# Editing a nanobody against a DUF6314 protein

The target is a DUF6314 domain-containing protein from Rhodobacterales.

Target sequence: MMLTAEDFLGDWQISREISDFRLKQTGTLEGRARFVQENGCVHYAEAGTLRFAGGAPLTAERRYLWTFTDGEVLVAYDDGAPFHSFAIAETVQATPHLCGEDMYHGTYLFGSFPDWEVLWSVKGPRKDYRSVTRYRRA

Starting nanobody, numbered sequentially along the chain: QVQLVESGGGLVRPGGSLRLSCAASGSDFDFNRMGWYRQAPGKQRELVARINLEGYIKYADSVKGRFTISRDNAKNAVYLQMNSLKPEDTAVYYCNAIFEDYVYKEYWGQGTQVTVSS

Backbone model:
């Protein structure tokens, strides 16, 4: 089934696992995400509580802009700077993103939609971590 | 503890120039985005200019062609060259910096006053 912006709109429960190999720590985030269509694009916002072992919980937030076009999604930061893009498929690698000297590789897993996952692998001079974010309808 | 310290504000006549500087202290990392916002009395804080690590720049329409943002990543500093200043540019100018990896952290300076008046 092809996914469109309408399949994502609304509220999602999210859980994220983080493995930081440079700092030798693992963490989890529990929270919510929301997709809202506005002015020809979809605003993504998430908020949650991030916990690392032995540490105080942290409030975490993120915002992106998603633009759906011709079976592809273009993802930008909330100020419009490009981040990455991906094709709509059951499993798809996003375009790599170079941020300074840090390289971001993402993978989207839609095969069990409306349950879906995003994997990130990030490596650079001062970063070496992976994350998995799991989405479920709220 | 991360602190952003602005400098370079002041009083200037219309048509004049000022250069704002903002330096971060207490961080051993680069900020993904740095920029300037401003707030005039009775108005909402608005973006003036933002620059990311790759050099992508966004300006408010009202300042394009007059203001130039730049950054020095080695110093964790951001600058705003303001030329052809107008009374409408009068505001408190705030430095903003965002660190983003698997966490998102946003920092603000305390602000520096810019007054453009005859």

All structures and outcomes here were computed rather than measured, and real binding may differ.

## Asn32→Asp/Glu100→Asp/Tyr104→Thr/Lys105→Arg

In the nanobody's CDR1, Asn32 grazed the target's Cys99. In CDR3, Glu100 formed a salt bridge with target Arg62, Tyr104 lay against target Glu61, and Lys105 had no lasting contact.

Predicted affinity increased, and this mutant became the parent for further edits. Asp32 formed salt bridges with target Arg126 and Lys127, while Asp30 lost its own to Arg126. Asp100 gave up Arg62 for main-chain hydrogen bonds to target Tyr104 and Lys127, Thr104 bonded to the backbone of Glu61, and Arg105 stayed free. Placing one carboxylate between two basic residues plausibly helped, although the four edits shared the result.

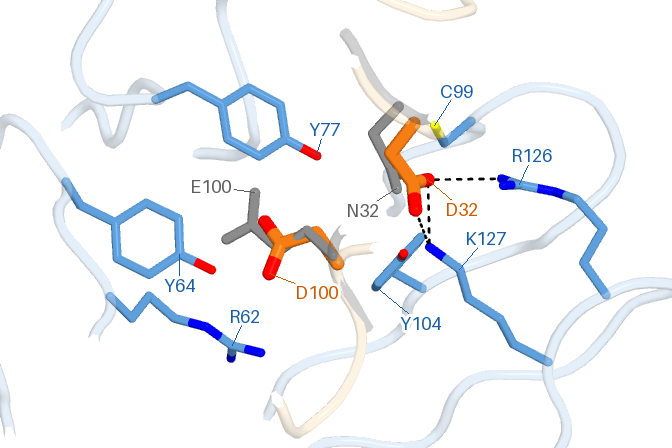
Glu100→Asp and Asn32→Asp near target Arg62, Tyr104, Arg126 and Lys127, with old side chains gray, new ones orange and target residues blue. These views use one predicted model apiece and draw its polar contacts as dashes; the discussion ignores those that don't recur across predictions.

## Tyr56→Asp

Tyr56, in CDR2, rested on the target loop from Asp79 to Pro82. Predicted affinity was essentially unchanged, and the parent was kept. Asp56 made no stable contact, but the binder's Arg33 and Lys58 formed new bonds to Asp79, perhaps offsetting the missing ring.

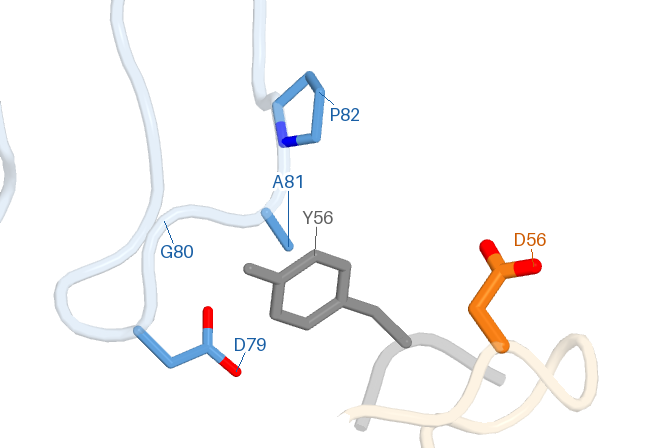
Tyr56→Asp beside target Asp79, Gly80, Ala81 and Pro82.

## Asp30→Ser/Phe31→Ala/Phe99→Gly/Val103→Asp

In CDR1, the backbone of Asp30 bonded to target Arg126, which Phe31 only brushed. In CDR3, Phe99 packed against target Arg126 and Lys127, and Val103 against target Leu50.

The calculation strongly disfavored this mutant, and it was discarded. No reliable binding arrangement emerged. Removing two aromatic rings may have left the loops unsupported, but no single edit could be blamed.

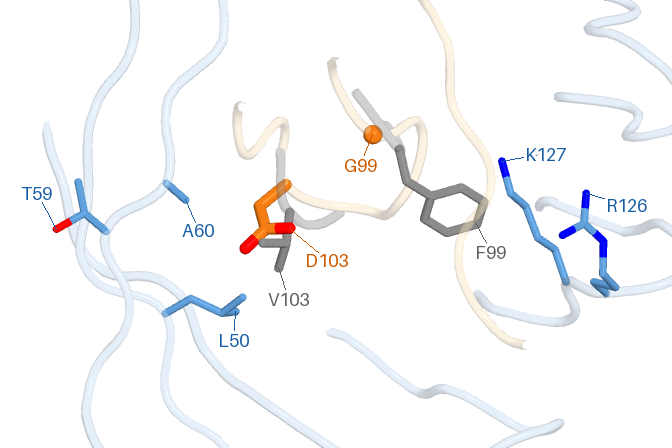
Val103→Asp and Phe99→Gly with target Leu50, Ala60, Arg126 and Lys127.

## Tyr56→Phe

This edit removed only the hydroxyl from the ring covering target residues 79 to 82. The modelled interaction was about as strong as before, so Tyr56 stayed. Phe56 still covered Asp79, Gly80 and Ala81, suggesting that the hydroxyl added little.

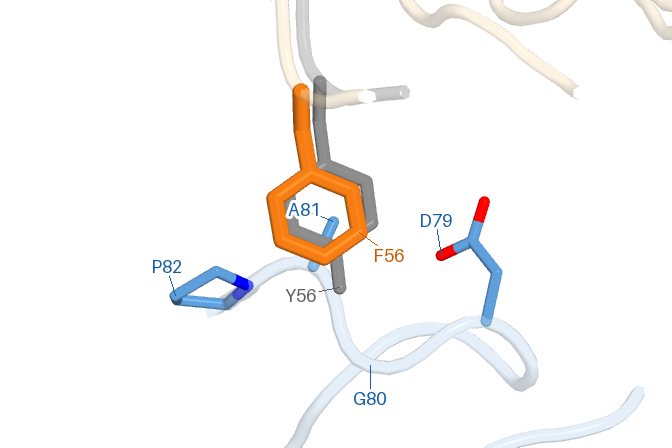
Tyr56→Phe against the target loop from Asp79 to Pro82.

## Asp32→Ser

The parent's Asp32 paired with both Arg126 and Lys127 of the target. Serine was predicted to weaken binding and was not adopted. It barely reached target Tyr77 and Cys99, and although Asp30 regained its salt bridge to Arg126, that evidently did not compensate. This single edit pointed to a real role for the Asp32 side chain in the model.

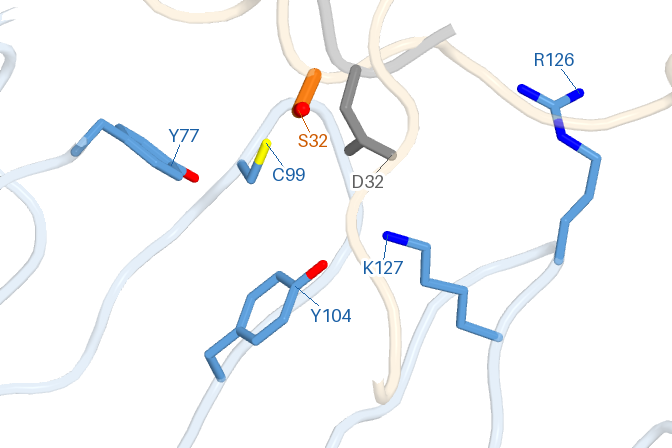
Asp32→Ser among target Tyr77, Cys99, Arg126 and Lys127.

## Asp101→Glu/Tyr102→Leu

Asp101, in CDR3, touched target Tyr129 and bonded through its backbone to target Arg62, but sat near the like charge of target Asp20. Tyr102 hydrogen-bonded to Asp20 and packed among target Ile18, Asp20, Phe52 and Tyr129.

Predicted affinity was lower, and the parent stood. The nanobody shifted, bringing Glu101 to target Tyr77, Cys99 and Tyr104, and Leu102 to target Phe83, Tyr104, Trp120 and Tyr129. Tyr102 may have helped hold CDR3 in place, though the longer acid could also have driven the movement.

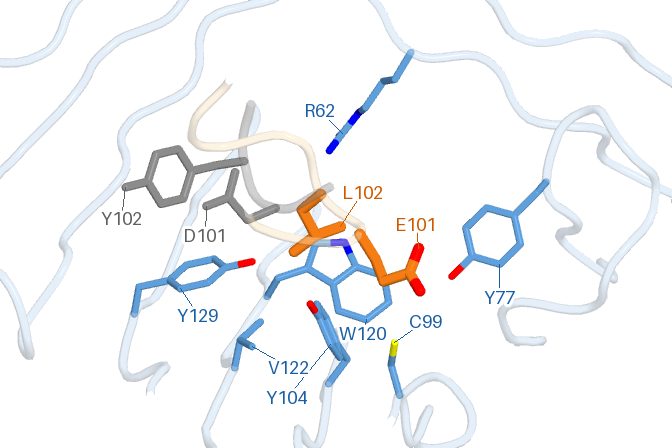
Tyr102→Leu and Asp101→Glu with target Arg62, Tyr77, Tyr104, Trp120 and Tyr129.

## Asp32→Asn

This edit restored the starting amide at the position bridging target Arg126 and Lys127. The modelled interaction got weaker, and Asp32 was retained. Asn32 only skimmed target Cys99, Tyr104 and Lys127. Because asparagine is nearly the same shape as aspartate, the missing charge was the likely cause.

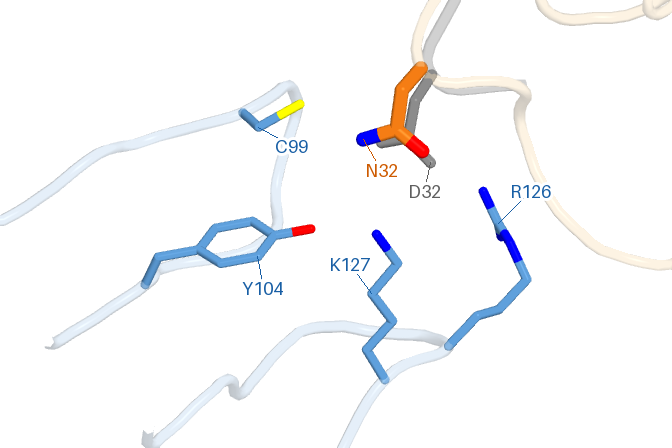
Asp32→Asn near target Cys99, Tyr104, Arg126 and Lys127.

## Phe31→Trp/Arg50→Lys/Asp100→Ser/Val103→Ala

Phe31 lay at the edge of target Arg126, and Arg50, in CDR2, formed salt bridges with target Asp78 and Asp79. The backbone of Asp100 bonded to target Tyr104 and Lys127, while Val103 touched target Leu50.

Predicted affinity fell sharply, and none of these edits was kept. The model could not place the nanobody with confidence. Lysine spans two carboxylates less readily than arginine does, but with all three loops altered, the cause remained open.

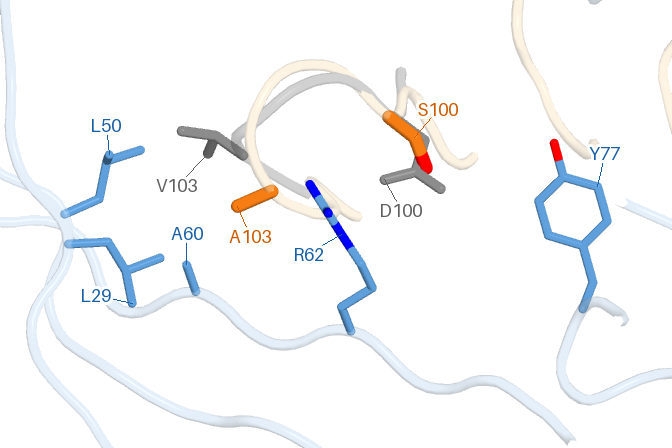
Val103→Ala and Asp100→Ser with target Leu50, Ala60, Arg62 and Tyr77.

## Lys58→Phe/Asp101→Gly

Lys58, in CDR2, leaned on target Asp79 without forming a salt bridge. Asp101 still contacted target Arg62 and Tyr129, close to the negative charge of Asp20.

The pair was predicted to strengthen binding and was carried forward. Phe58 packed on Asp79, which also gained a salt bridge from Arg33. The backbone of Gly101 bonded to both Arg62 and Tyr129. Glycine probably relieved repulsion from Asp20 while preserving useful main-chain bonds, though Phe58 may also have contributed.

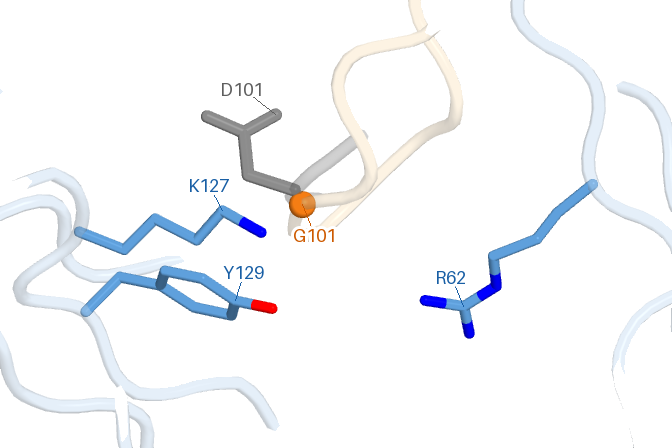
Asp101→Gly beside target Arg62, Lys127 and Tyr129.

## Asp32→Tyr/Phe58→Ala

In the new parent, Asp32 touched target Cys99 as well as bridging Arg126 and Lys127, and Phe58 rested on target Asp79.

Predicted affinity decreased, so both edits were dropped. Tyr32 packed on target Tyr77, Asp79 and Cys99 and hydrogen-bonded to Asp79, whereas Ala58 lost contact. The ring's new interactions apparently could not cover the combined loss of the salt bridges and the Phe58 packing.

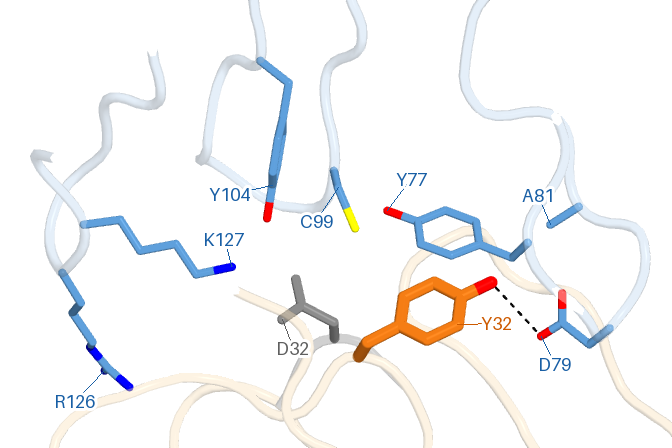
Asp32→Tyr among target Tyr77, Asp79, Cys99, Arg126 and Lys127.

## Phe31→Gly/Asp100→Tyr

Phe31 made only a glancing contact with target Arg126, and Asp100 held target Tyr104 and Lys127 through its backbone.

This mutant was disfavored by the calculation and set aside. Gly31 still grazed Arg126, and Tyr100 kept the backbone bonds while packing on target Tyr77. However, both Arg33 and Arg50 lost their salt bridges to target Asp78. Either the added bulk or a looser CDR1 could have disturbed that neighboring patch.

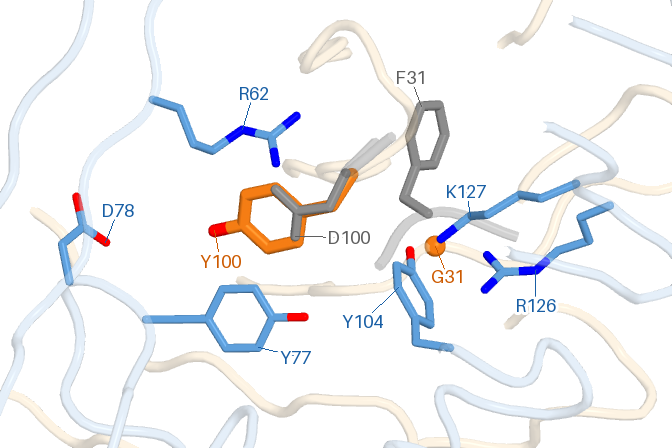
Asp100→Tyr and Phe31→Gly with target Tyr77, Asp78, Tyr104, Arg126 and Lys127.

## Asp32→Asn alongside Phe58 and Gly101

The amide again replaced the acid that paired with target Arg126 and Lys127, now in the updated parent. Predicted affinity was much lower, and Asp32 remained. Asn32 kept only the contact with target Cys99. Asp30 also lost its backbone bond to Arg126, and Phe58 left target Asp79, suggesting that the charge helped seat more than one loop.

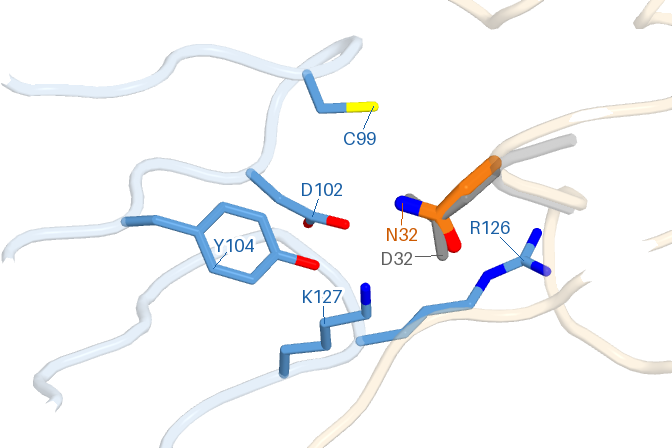
Asp32→Asn with target Cys99, Asp102, Arg126 and Lys127.

## Tyr56→Phe/Tyr102→Leu

Tyr56 covered target Gly80, Ala81 and Pro82. Tyr102 packed among target Ile18, Asp20, Phe52 and Tyr129, hydrogen-bonded to Asp20, and made backbone bonds to target Arg16, Arg62 and Tyr129.

The modelled interaction weakened, leaving the parent in place. Both new residues kept the packing, but Leu102 made none of the hydrogen bonds, and nearby Gly101 and Thr104 lost backbone bonds too. Since Tyr56→Phe alone had been neutral in an earlier parent, Leu102 was the likelier cause.

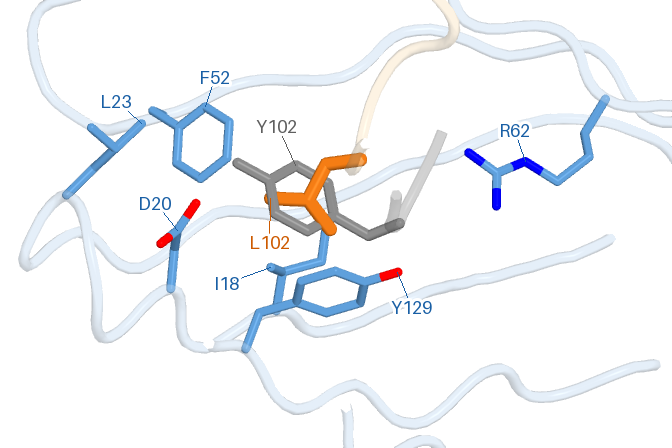
Tyr102→Leu among target Ile18, Asp20, Phe52, Arg62 and Tyr129.

## Asp30→Asn/Phe58→Ala

Asp30 bonded through its backbone to target Arg126, and Phe58 lay on target Asp79. These edits were predicted to weaken binding and were not kept. Asn30 preserved its bond, while Ala58 again had no partner. Lost packing was the visible difference, although removing a negative charge near Arg126 may also have mattered.

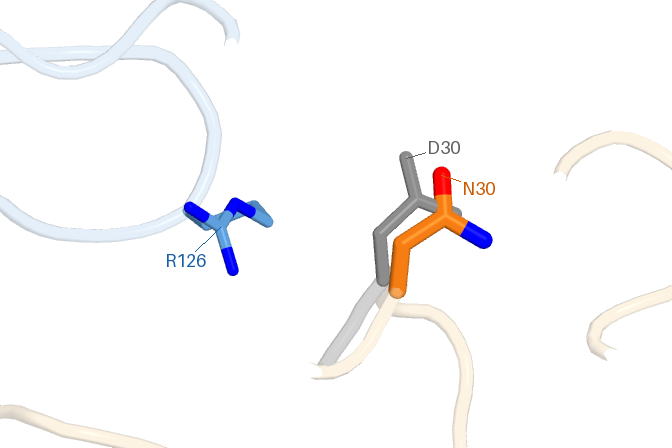
Asp30→Asn beside target Arg126.

## Asp32→Trp/Gly101→Arg

Asp32 held the target's Arg126 and Lys127, while the backbone of Gly101 bonded to target Arg62 and Tyr129.

Predicted affinity went down, and the parent was retained. Trp32 packed on target Tyr77 and Cys99 but could not form salt bridges. Arg101 reached target Arg126, Lys127 and Tyr129, yet gave up glycine's bonds and approached the like charge of target Arg22. Both edits probably suited this basic region poorly.

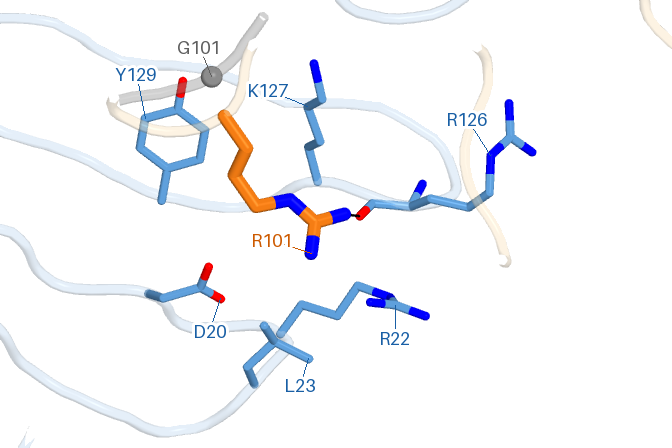
Gly101→Arg near target Asp20, Arg22, Arg126, Lys127 and Tyr129.

## Glu54→Asn/Val103→Asp

Glu54, in CDR2, touched target Cys99 and hydrogen-bonded to the backbone of target Gly100. Val103 packed on target Leu50 and Ala60.

The calculation favored this mutant, which became the parent. Asn54 bonded to the backbones of both Leu98 and Gly100 on the target, a natural role for an amide that can donate and accept hydrogen bonds. Asp103 kept Ala60, and Tyr102 took up the contact with Leu50. The two contributions could not be separated, but Asp103, earlier part of a mutant with no reliable placement, was tolerated here.

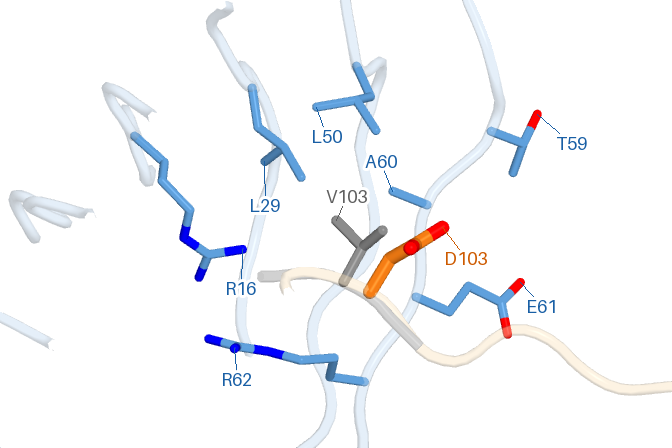
Val103→Asp with target Arg16, Leu50, Ala60 and Arg62.

## Asp100→Tyr/Asp103→Tyr

Asp100 touched target Tyr77 and made backbone bonds to target Tyr104 and Lys127. Asp103 rested on target Ala60.

The modelled interaction became far weaker, and both aspartates stayed. Tyr100 packed on target Arg62 and Tyr77 but lost the bond to Tyr104, while Tyr103 spread over target Leu50, Leu58 and Ala60. Meanwhile, Asp32 lost its salt bridge to Arg126. The two rings may have gained local packing at the expense of the fit around CDR1.

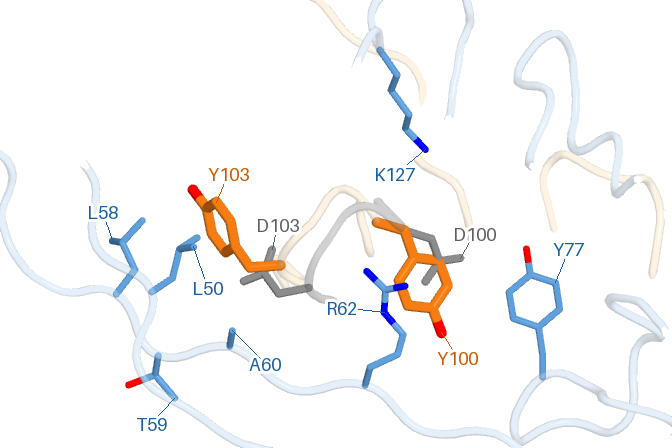
Asp100→Tyr and Asp103→Tyr with target Leu50, Leu58, Ala60, Arg62 and Tyr77.

## Glu106→His

Glu106, near the end of CDR3, had no persistent contact with the target. Predicted affinity was higher with histidine, and the edit was kept. His106 made no steady contact either, so the interface contacts did not explain the gain.

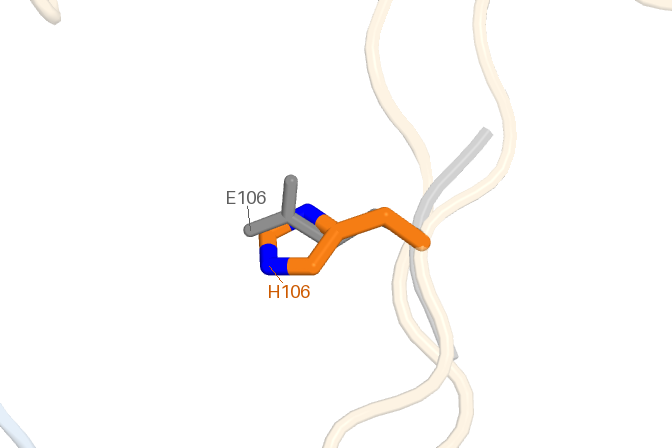
Glu106→His, with no target residue close enough to be drawn.

## The resulting nanobody

The Glu106→His mutant was the best design overall, with a confidently modelled interface and much higher predicted affinity than the start. It carried Asn32→Asp/Glu54→Asn/Lys58→Phe/Glu100→Asp/Asp101→Gly/Val103→Asp/Tyr104→Thr/Lys105→Arg/Glu106→His.

Final sequence: QVQLVESGGGLVRPGGSLRLSCAASGSDFDFDRMGWYRQAPGKQRELVARINLNGYIFYADSVKGRFTISRDNAKNAVYLQMNSLKPEDTAVYYCNAIFDGYDTRHYWGQGTQVTVSS

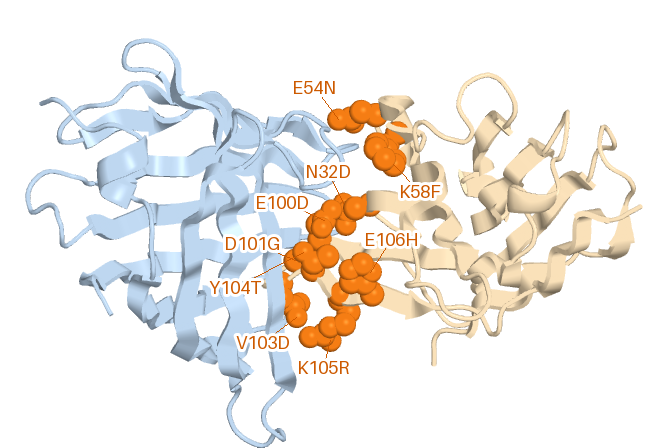
The whole final complex, with the target pale blue, the nanobody pale orange and side chains that differ from the start shown as orange spheres.

## What the predictions favor against this target

The clearest preference was for aspartate at binder position 32, facing target Arg126 and Lys127. Every mutant that replaced it had lower predicted affinity, including the single edits to serine and asparagine.

The other preferences rested mainly on combined edits. In CDR3, the predictions favored tyrosine at 102, which both packed near target Ile18, Phe52 and Tyr129 and hydrogen-bonded to Asp20. Around it they favored small residues, with Asp100, Gly101 and Thr104 bonding through their backbones and Asp103 resting on target Ala60.

The target's acidic Asp78 and Asp79 were met by the binder's Arg33, which was never varied, and Arg50, with Phe58 packing on Asp79. Asn54 suited the target backbone at Leu98 and Gly100. Position 56 was tolerant, and His106 was favored without a visible partner.

The calculations argued against neutralizing position 32, replacing Tyr102 with leucine, trimming Phe58 to alanine, putting tyrosine at 100, or placing a charged side chain at 101. Extra aromatic packing did not raise predicted affinity in the mutants that also lost salt bridges.